Side-chain replacements in a nanobody directed at a bacterial cupin

The starting design is a 115-residue nanobody (VHH), and its target is a bacterial cupin domain-containing protein. None of these binders was made or assayed; structures and outcomes alike are computed.

Target: MKEINSINIMEKFSLFENEWTPHIIGELNEQYVKLCKLKNDFVWHSHENEDELFMVFKGTLLMDFRDGRTVEVKEGEILIVPKGVEHRPHTNGEIVFNLLFEPKISNYSPSAKTLVVTLCQHFKH

Starting design: QVQLVESGGGLVQAGGSLRLSCAASGFTSDEIVVYWYRQAPGKEREWVAAIMWIDGRTEYADSVKGRFTISRDNAKNTVYLQMNSLKPEDTAVYYCYVLYIGDYWGQGTQVTVSA

Here is the predicted structure of the unmutated complex.
Amino acid sequence: MKEINSINIMEKFSLFENEWTPHIIGELNEQYVKLCKLKNDFVWHSHENEDELFMVFKGTLLMDFRDGRTVEVKEGEILIVPKGVEHRPHTNGEIVFNLLFEPKISNYSPSAKTLVVTLCQHFKH
Amino acid sequence: QVQLVESGGGLVQAGGSLRLSCAASGFTSDEIVVYWYRQAPGKEREWVAAIMWIDGRTEYADSVKGRFTISRDNAKNTVYLQMNSLKPEDTAVYYCYVLYIGDYWGQGTQVTVSA
């Protein structure tokens, strides 16, 4: 029987230093709970078939949309970006502690897997 | 169930090379990141290199860029750290590490670089 315990999010953030590298801390249904440290700019992208949740634990995440808005996501706030909506996450030079909630990549079609992997690689640049 | 086992450490003269291995088993996802960390006596553990299992993307600490190469062999569930142009300051216990639901550390392998 798998033990049921709470997960201390800030303790998990202390276990890695790398930026733009998502780390799985839990599973829930067909989805992963991931932590990622974000700094500076990412590129414009969208997820054709998946909604994406961002939850901020430290700092302020800035989310640009093509209609010219920038949405601030502050500590304790979430943002859900619907499938198909183009967005660009960035920060103002600070490191942002972000939780992601998204489907397991193994459940994607082969073409969707290729897109997700490419976007993950691009986060490093 | 999750296991990380390092091997390949040893004694080498400055300028030499070593290749470390980390056999990683028991993970149920290929969306993991495998790290190498090292700890010299009296110092804190420091990150050395990382590889994303799913796509092979790599990242290196500045102190080892151009000298160390991290790679993987998916068929053997093994991550390698090729260490070239070794310096005495590379002397440390080297650890394989994965954060996947829990934090998993290998037992470590000693690398000693003599002047």
């Amino acid at each position: 029987m798998k033990e049921i315990n709470s997960i201390n999010i800030m303790e998990k953030f202390s276990l890695f230093e790398n930026e733009w590298t998502p780390h799985i801390i839990g599973e829930l249904n067909e989805q992963y709970v991931k932590l990622c440290k974000l700094k500076n700019d990412f590129v414009w992208h969208s997820h054709e078939n998946e909604d994406e949740l961002f939850m901020v634990f430290k700092g302020t995440l800035l989310m640009d949309f093509r209609d010219g808005r920038t949405v601030e996501v502050k500590e304790g706030e979430i943002l859900i970006v619907p499938k198909g909506v183009e967005h660009r996450p960035h920060t103002n030079g600070e490191i942002v502690f972000n939780l992601l909630f998204e489907p397991k990549i193994s459940n994607y079609s082969p073409s969707a897997k290729t897109l997700v992997v490419t976007l993950c690689q691009h986060f490093k640049h | 169930q999750v296991q990380l086992v390092e091997s390949g450490g040893g004694l080498v003269q400055a300028g030499g090379s070593l290749r470390l291995s980390c056999a990683a088993s028991g993970f149920t996802s290929d969306e993991i990141v495998v790290y190498w960390y090292r700890q010299a006596p009296g110092k804190e553990r420091e990150w050395v290199a990382a590889i994303m299992w799913i796509d092979g993307r790599t990242e290196y600490a500045d102190s080892v860029k151009g000298r160390f190469t991290i790679s993987r062999d998916n068929a053997k569930n093994t991550v390698y750290l090729q260490m070239n142009s070794l310096k005495p300051e590379d002397t440390a216990v080297y650890y394989c590490y994965v954060l996947y639901i829990g934090d998993y550390w290998g037992q470590g392998t000693q690398v000693t670089v003599s002047a």

Numbering is sequential along each chain and follows no antibody scheme. In the starting model, CDR1 lies against target Thr21, His23, Tyr32, Lys34 and Ile105. CDR2 reaches toward target Ile105, Val117, Gln121 and Lys124. CDR3 covers target Leu15 and Phe16 and meets the strand from Ile24 to Glu27, while framework Trp47 rests on target Asn18. Each trial is compared with the parent sequence, the best design so far, which changes only when a replacement improves on it.

Trial 1. I101T replaces a CDR3 isoleucine that lies against target Ile25 and Glu27, its backbone hydrogen-bonded to target Lys12 and the Ile24 backbone. The predicted effect on binding is unfavorable. The variant cannot be placed reliably, but threonine may offer too little nonpolar surface to this strand.

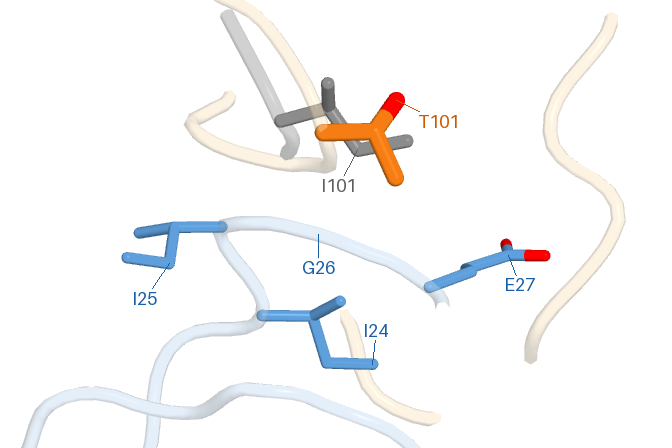
I101T beside target Ile24 to Glu27, with the old side chain in gray, the new one in orange and target residues in blue. Throughout, dashed lines are the polar contacts of just the one model drawn; the text follows the consensus of the predictions, so the two can differ.

Trial 2. A50H enlarges a CDR2 alanine that has no lasting contact with the target. With this replacement, predicted affinity rises, and A50H enters the parent sequence. His50 rests against target Asn18, probably filling unused space. This apparently outweighs the loss of the hydrogen bond from binder Glu59 to Asn18 and of some packing against target Gln121 and Lys124.

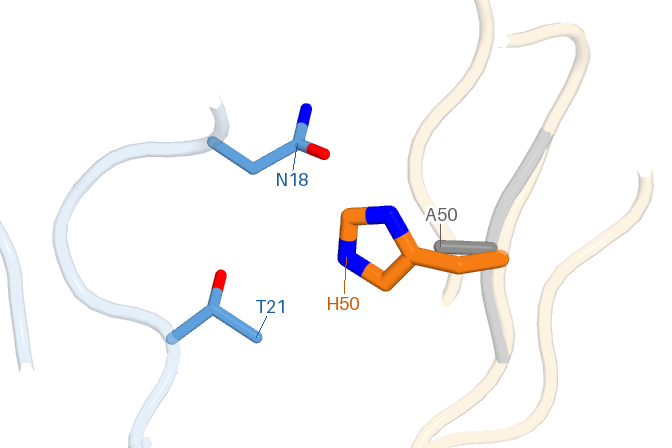
A50H with target Asn18 and Thr21.

Trial 3. M52A shortens a CDR2 methionine that only grazes target Thr21. Computed binding goes down sharply, and no dependable binding mode emerges. So slight a contact does not explain the loss; Met52 may help support its own loop.

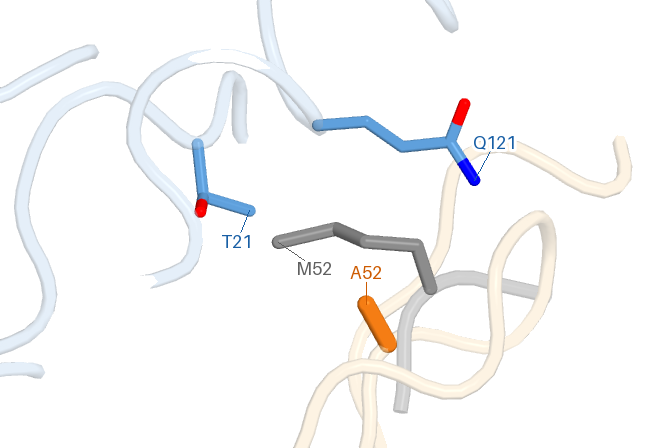
M52A with target Thr21 and Gln121.

Trial 4. I54K puts lysine in place of a CDR2 isoleucine nestled against target Ile105 and Val117. In silico, it should lower affinity greatly. The resulting arrangement is uncertain, but a flexible, charged side chain is probably a poor match for these aliphatic residues.

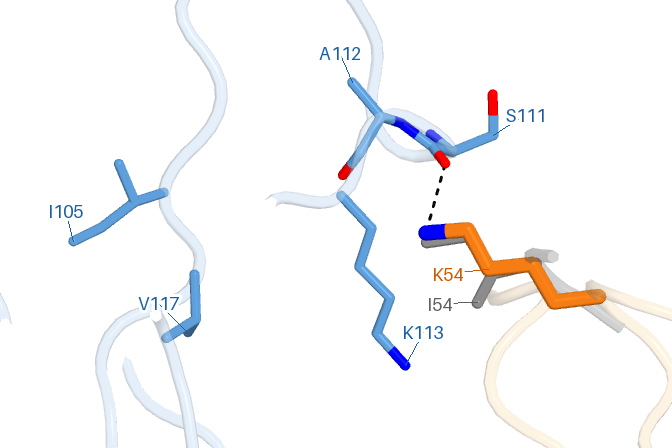
I54K with target Ile105, Lys113, Val117 and their neighbors.

Trial 5. I101P replaces the isoleucine whose backbone bonds to target Lys12 and Ile24. What it produces in the model is much weaker binding. Pro101 keeps no persistent contact, and binder Trp47 leaves target Asn18. Gains elsewhere, including a hydrogen bond from binder His50 to Asn18, do not compensate. Proline lacks an amide hydrogen and restricts the backbone, which likely prevents pairing with the target strand.

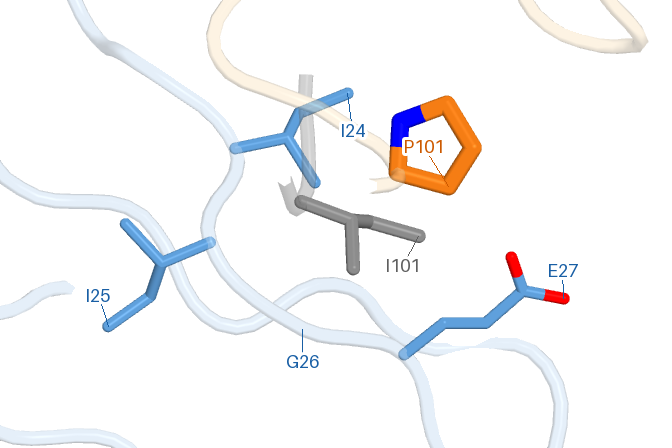
I101P with target Ile24 to Glu27.

Trial 6. Y100N replaces a CDR3 tyrosine that lies on target Ile24 and hydrogen-bonds to Glu27. Predicted binding is severely impaired, and the complex is left ill-defined. Asparagine can form hydrogen bonds, but is probably too short to cover Ile24 and also reach Glu27.

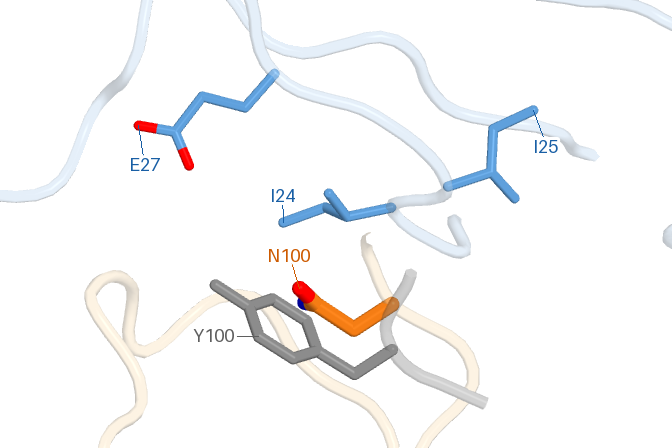
Y100N with target Ile24, Ile25 and Glu27.

Trial 7. T28S removes a methyl group from a CDR1 threonine that just brushes target Glu27. The computed verdict is neutral, and the parent sequence keeps threonine. Serine makes the same glancing contact, and binder Glu59 settles against target Lys124. The methyl group appears to matter little.

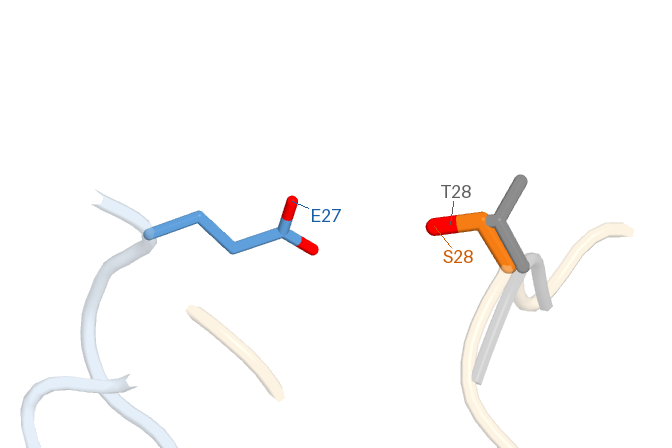
T28S with target Glu27.

Trial 8. I54A trims the isoleucine that contacts target Ile105 and Val117. With alanine there, modelled affinity falls steeply, and no trustworthy placement is found. Since alanine adds no charge, the loss of isoleucine's branched, nonpolar bulk may account for both this result and that of lysine.

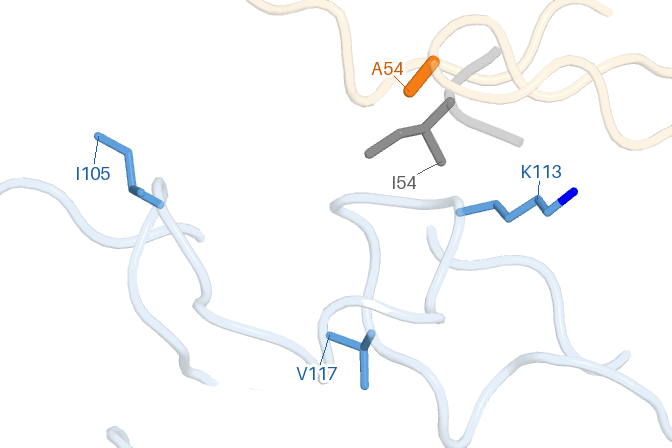
I54A with target Ile105, Lys113 and Val117.

Trial 9. E31Y replaces a CDR1 glutamate that forms a salt bridge with target Lys34, hydrogen-bonds to the Ile105 backbone, and lies against Tyr32 and Ile105. Predicted binding goes down by a wide margin. The new geometry is unresolved, but a bulky, neutral phenol presumably cannot stand in for a carboxylate that serves both a cation and a backbone amide.

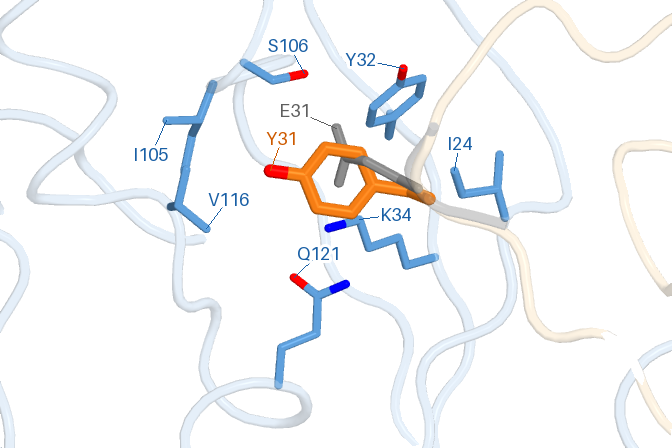
E31Y with target Tyr32, Lys34, Ile105 and surrounding residues.

Trial 10. Y97W enlarges a CDR3 tyrosine that, in the parent sequence, only skims target Leu15. In silico, it should raise affinity, and it is carried forward. Trp97 lies against both Leu15 and Phe16 of the target, suggesting that the broader indole covers this nonpolar patch better. The gain comes although binder Glu31 now sits near the like charge of target Glu102.

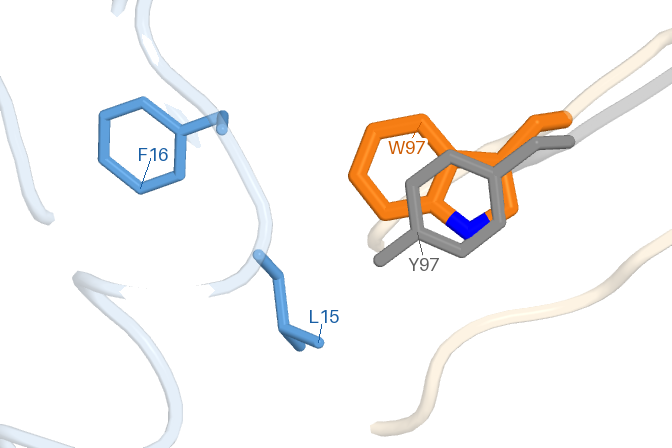
Y97W with target Leu15 and Phe16.

Trial 11. D55M replaces a CDR2 aspartate in marginal contact with target Gln121. What it produces is much tighter predicted binding, and it joins the parent sequence. Met55 reaches target Ile105, Val116, Val117 and Cys120. Binder Met52 and Arg57 also close on Cys120, and binder Glu59 hydrogen-bonds to target His125. A pliable nonpolar chain probably suits this helical patch far better than a carboxylate, which is costly to strip of water.

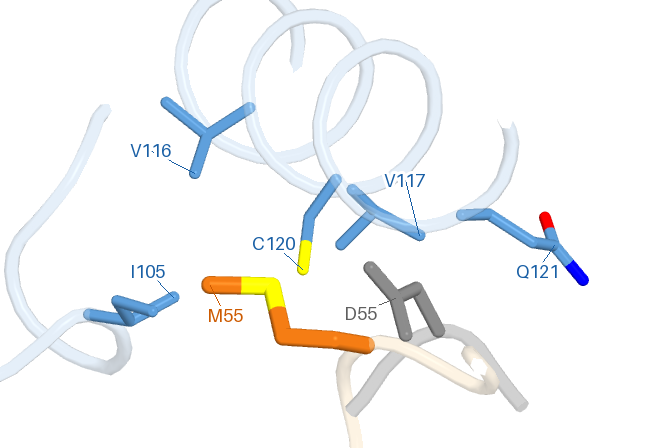
D55M with target Ile105, Val116, Val117, Cys120 and Gln121.

Trial 12. Y100P removes the tyrosine spanning target Ile24 and Glu27. Binding is expected to be badly impaired, and the variant has no reliable orientation. Proline offers neither aromatic ring nor hydroxyl, and may also distort the neighboring backbone.

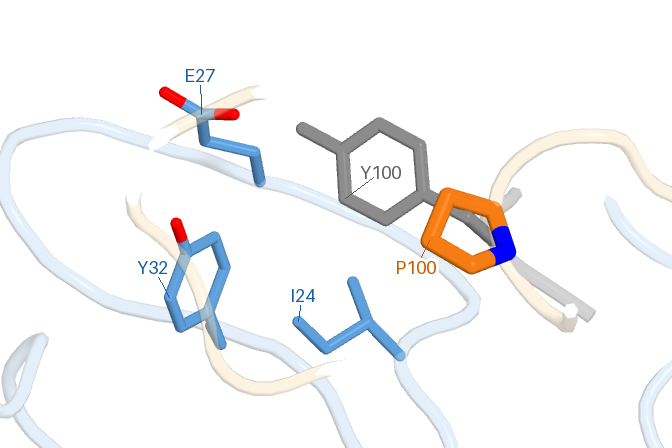
Y100P laid onto the earlier design's pose, with target Ile24, Glu27 and Tyr32.

Trial 13. M55H replaces the methionine lying among target Ile105, Val116, Val117 and Cys120. The computed call is unfavorable. His55 retains only Val117 and Cys120, and binder Glu59 loses its bond to target His125, although binder Met52 and Ile54 gain some packing. The rigid, more polar ring seems less able to follow the whole patch.

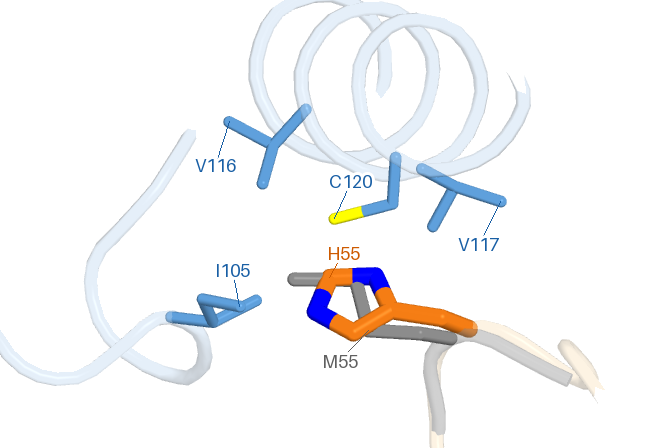
M55H with target Ile105, Val116, Val117 and Cys120.

Trial 14. I54P alters an isoleucine that by now only grazes target Val117. With proline, predicted affinity falls greatly. Pro54 meets target Ile105, but binder Met55 loses Ile105 and Val116, and binder Met52 shifts from target Cys120 to Pro22 and Gln121. Ile54 may therefore matter for the shape of CDR2 as well as for direct contact.

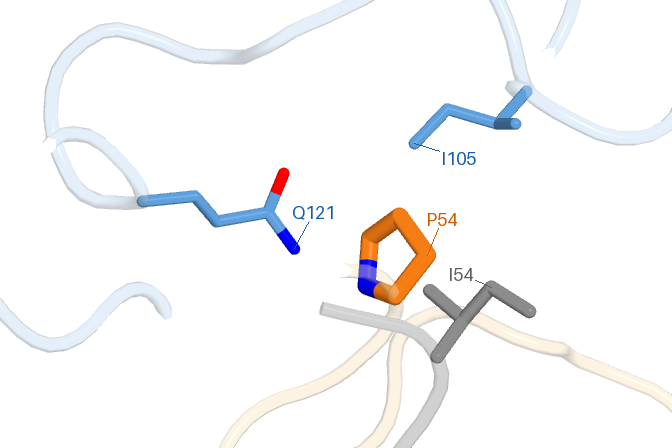
I54P with target Ile105 and Gln121.

Trial 15. Y35M replaces a CDR1 tyrosine that leans on target His23 and hydrogen-bonds to it. Modelled binding goes down. Met35 touches target Asn18 and His23 without that bond, and among other small shifts binder Glu59 loses its bond to target His125. Packing alone apparently cannot make up for the phenol.

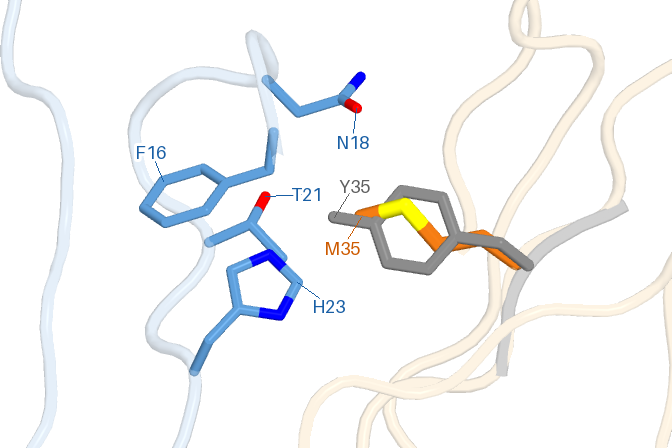
Y35M with target Phe16, Asn18, Thr21 and His23.

Trial 16. Y100W puts a larger ring in place of the tyrosine that engages target Ile24 and Glu27. In silico, it should lower affinity. Trp100 still covers Ile24 but makes no bond to Glu27. The setback is milder than those with asparagine and proline, suggesting that ring and hydroxyl each contribute.

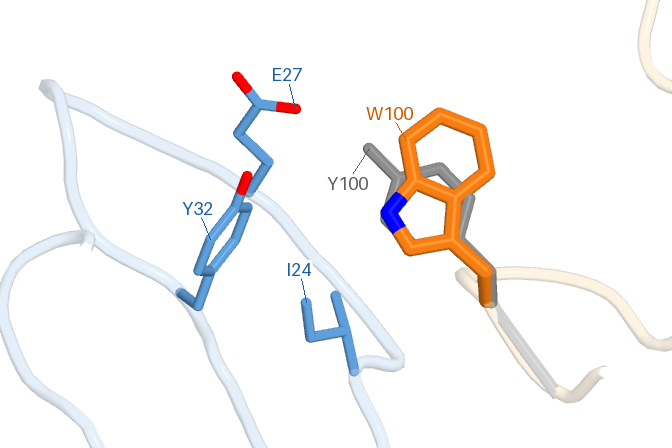
Y100W with target Ile24, Glu27 and Tyr32.

Trial 17. Y35T exchanges the tyrosine bonded to target His23 for a small alcohol. What results is weaker predicted binding. Thr35 makes no sustained contact and binder Trp47 leaves target Asn18, despite new packing by binder Val33 and His50. As with methionine, the bond to His23 is absent, here probably because the hydroxyl cannot reach.

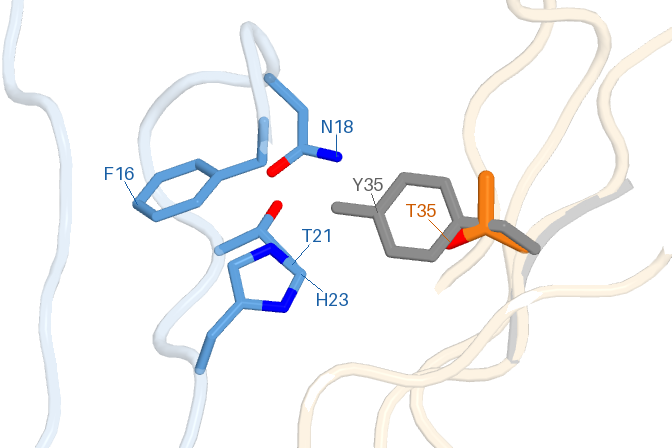
Y35T with target Phe16, Asn18, Thr21 and His23.

The best design carries A50H, D55M and Y97W. It is predicted to bind far better than the starting design, and its interface is modelled with confidence.

Final design: QVQLVESGGGLVQAGGSLRLSCAASGFTSDEIVVYWYRQAPGKEREWVAHIMWIMGRTEYADSVKGRFTISRDNAKNTVYLQMNSLKPEDTAVYYCWVLYIGDYWGQGTQVTVSA

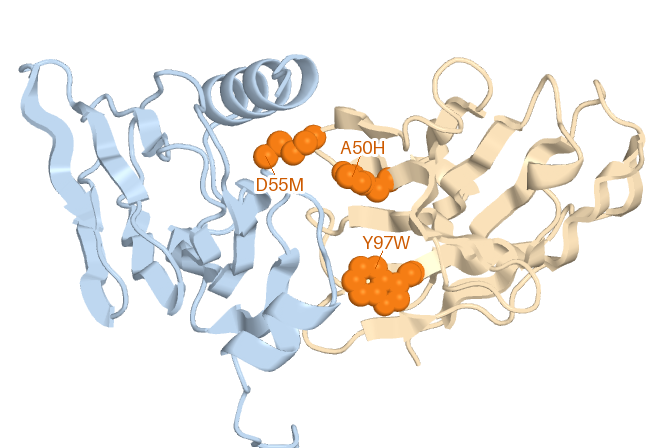
The final complex, with the target in pale blue, the binder in pale orange and the side chains introduced by A50H, D55M and Y97W as orange spheres.

The predictions favor a binder that covers the target's nonpolar patches while keeping its polar partners satisfied. The largest gain comes from a flexible hydrophobic side chain, Met55, against target Ile105, Val116, Val117 and Cys120. A broad aromatic at binder position 97 suits target Leu15 and Phe16, and histidine at 50 reaches target Asn18. The models also favor keeping binder Glu31 for target Lys34, Tyr35 for target His23, Tyr100 for target Ile24 and Glu27, and Ile101 along that same strand.

They disfavor proline at binder positions 54, 100 and 101, aspartate or histidine at 55, and replacements of Tyr35 or Tyr100 that give up the hydrogen bond, even when packing survives. Binder Met52 and Ile54 are best left intact, since changing either is predicted to be costly even where its direct contact looks slight.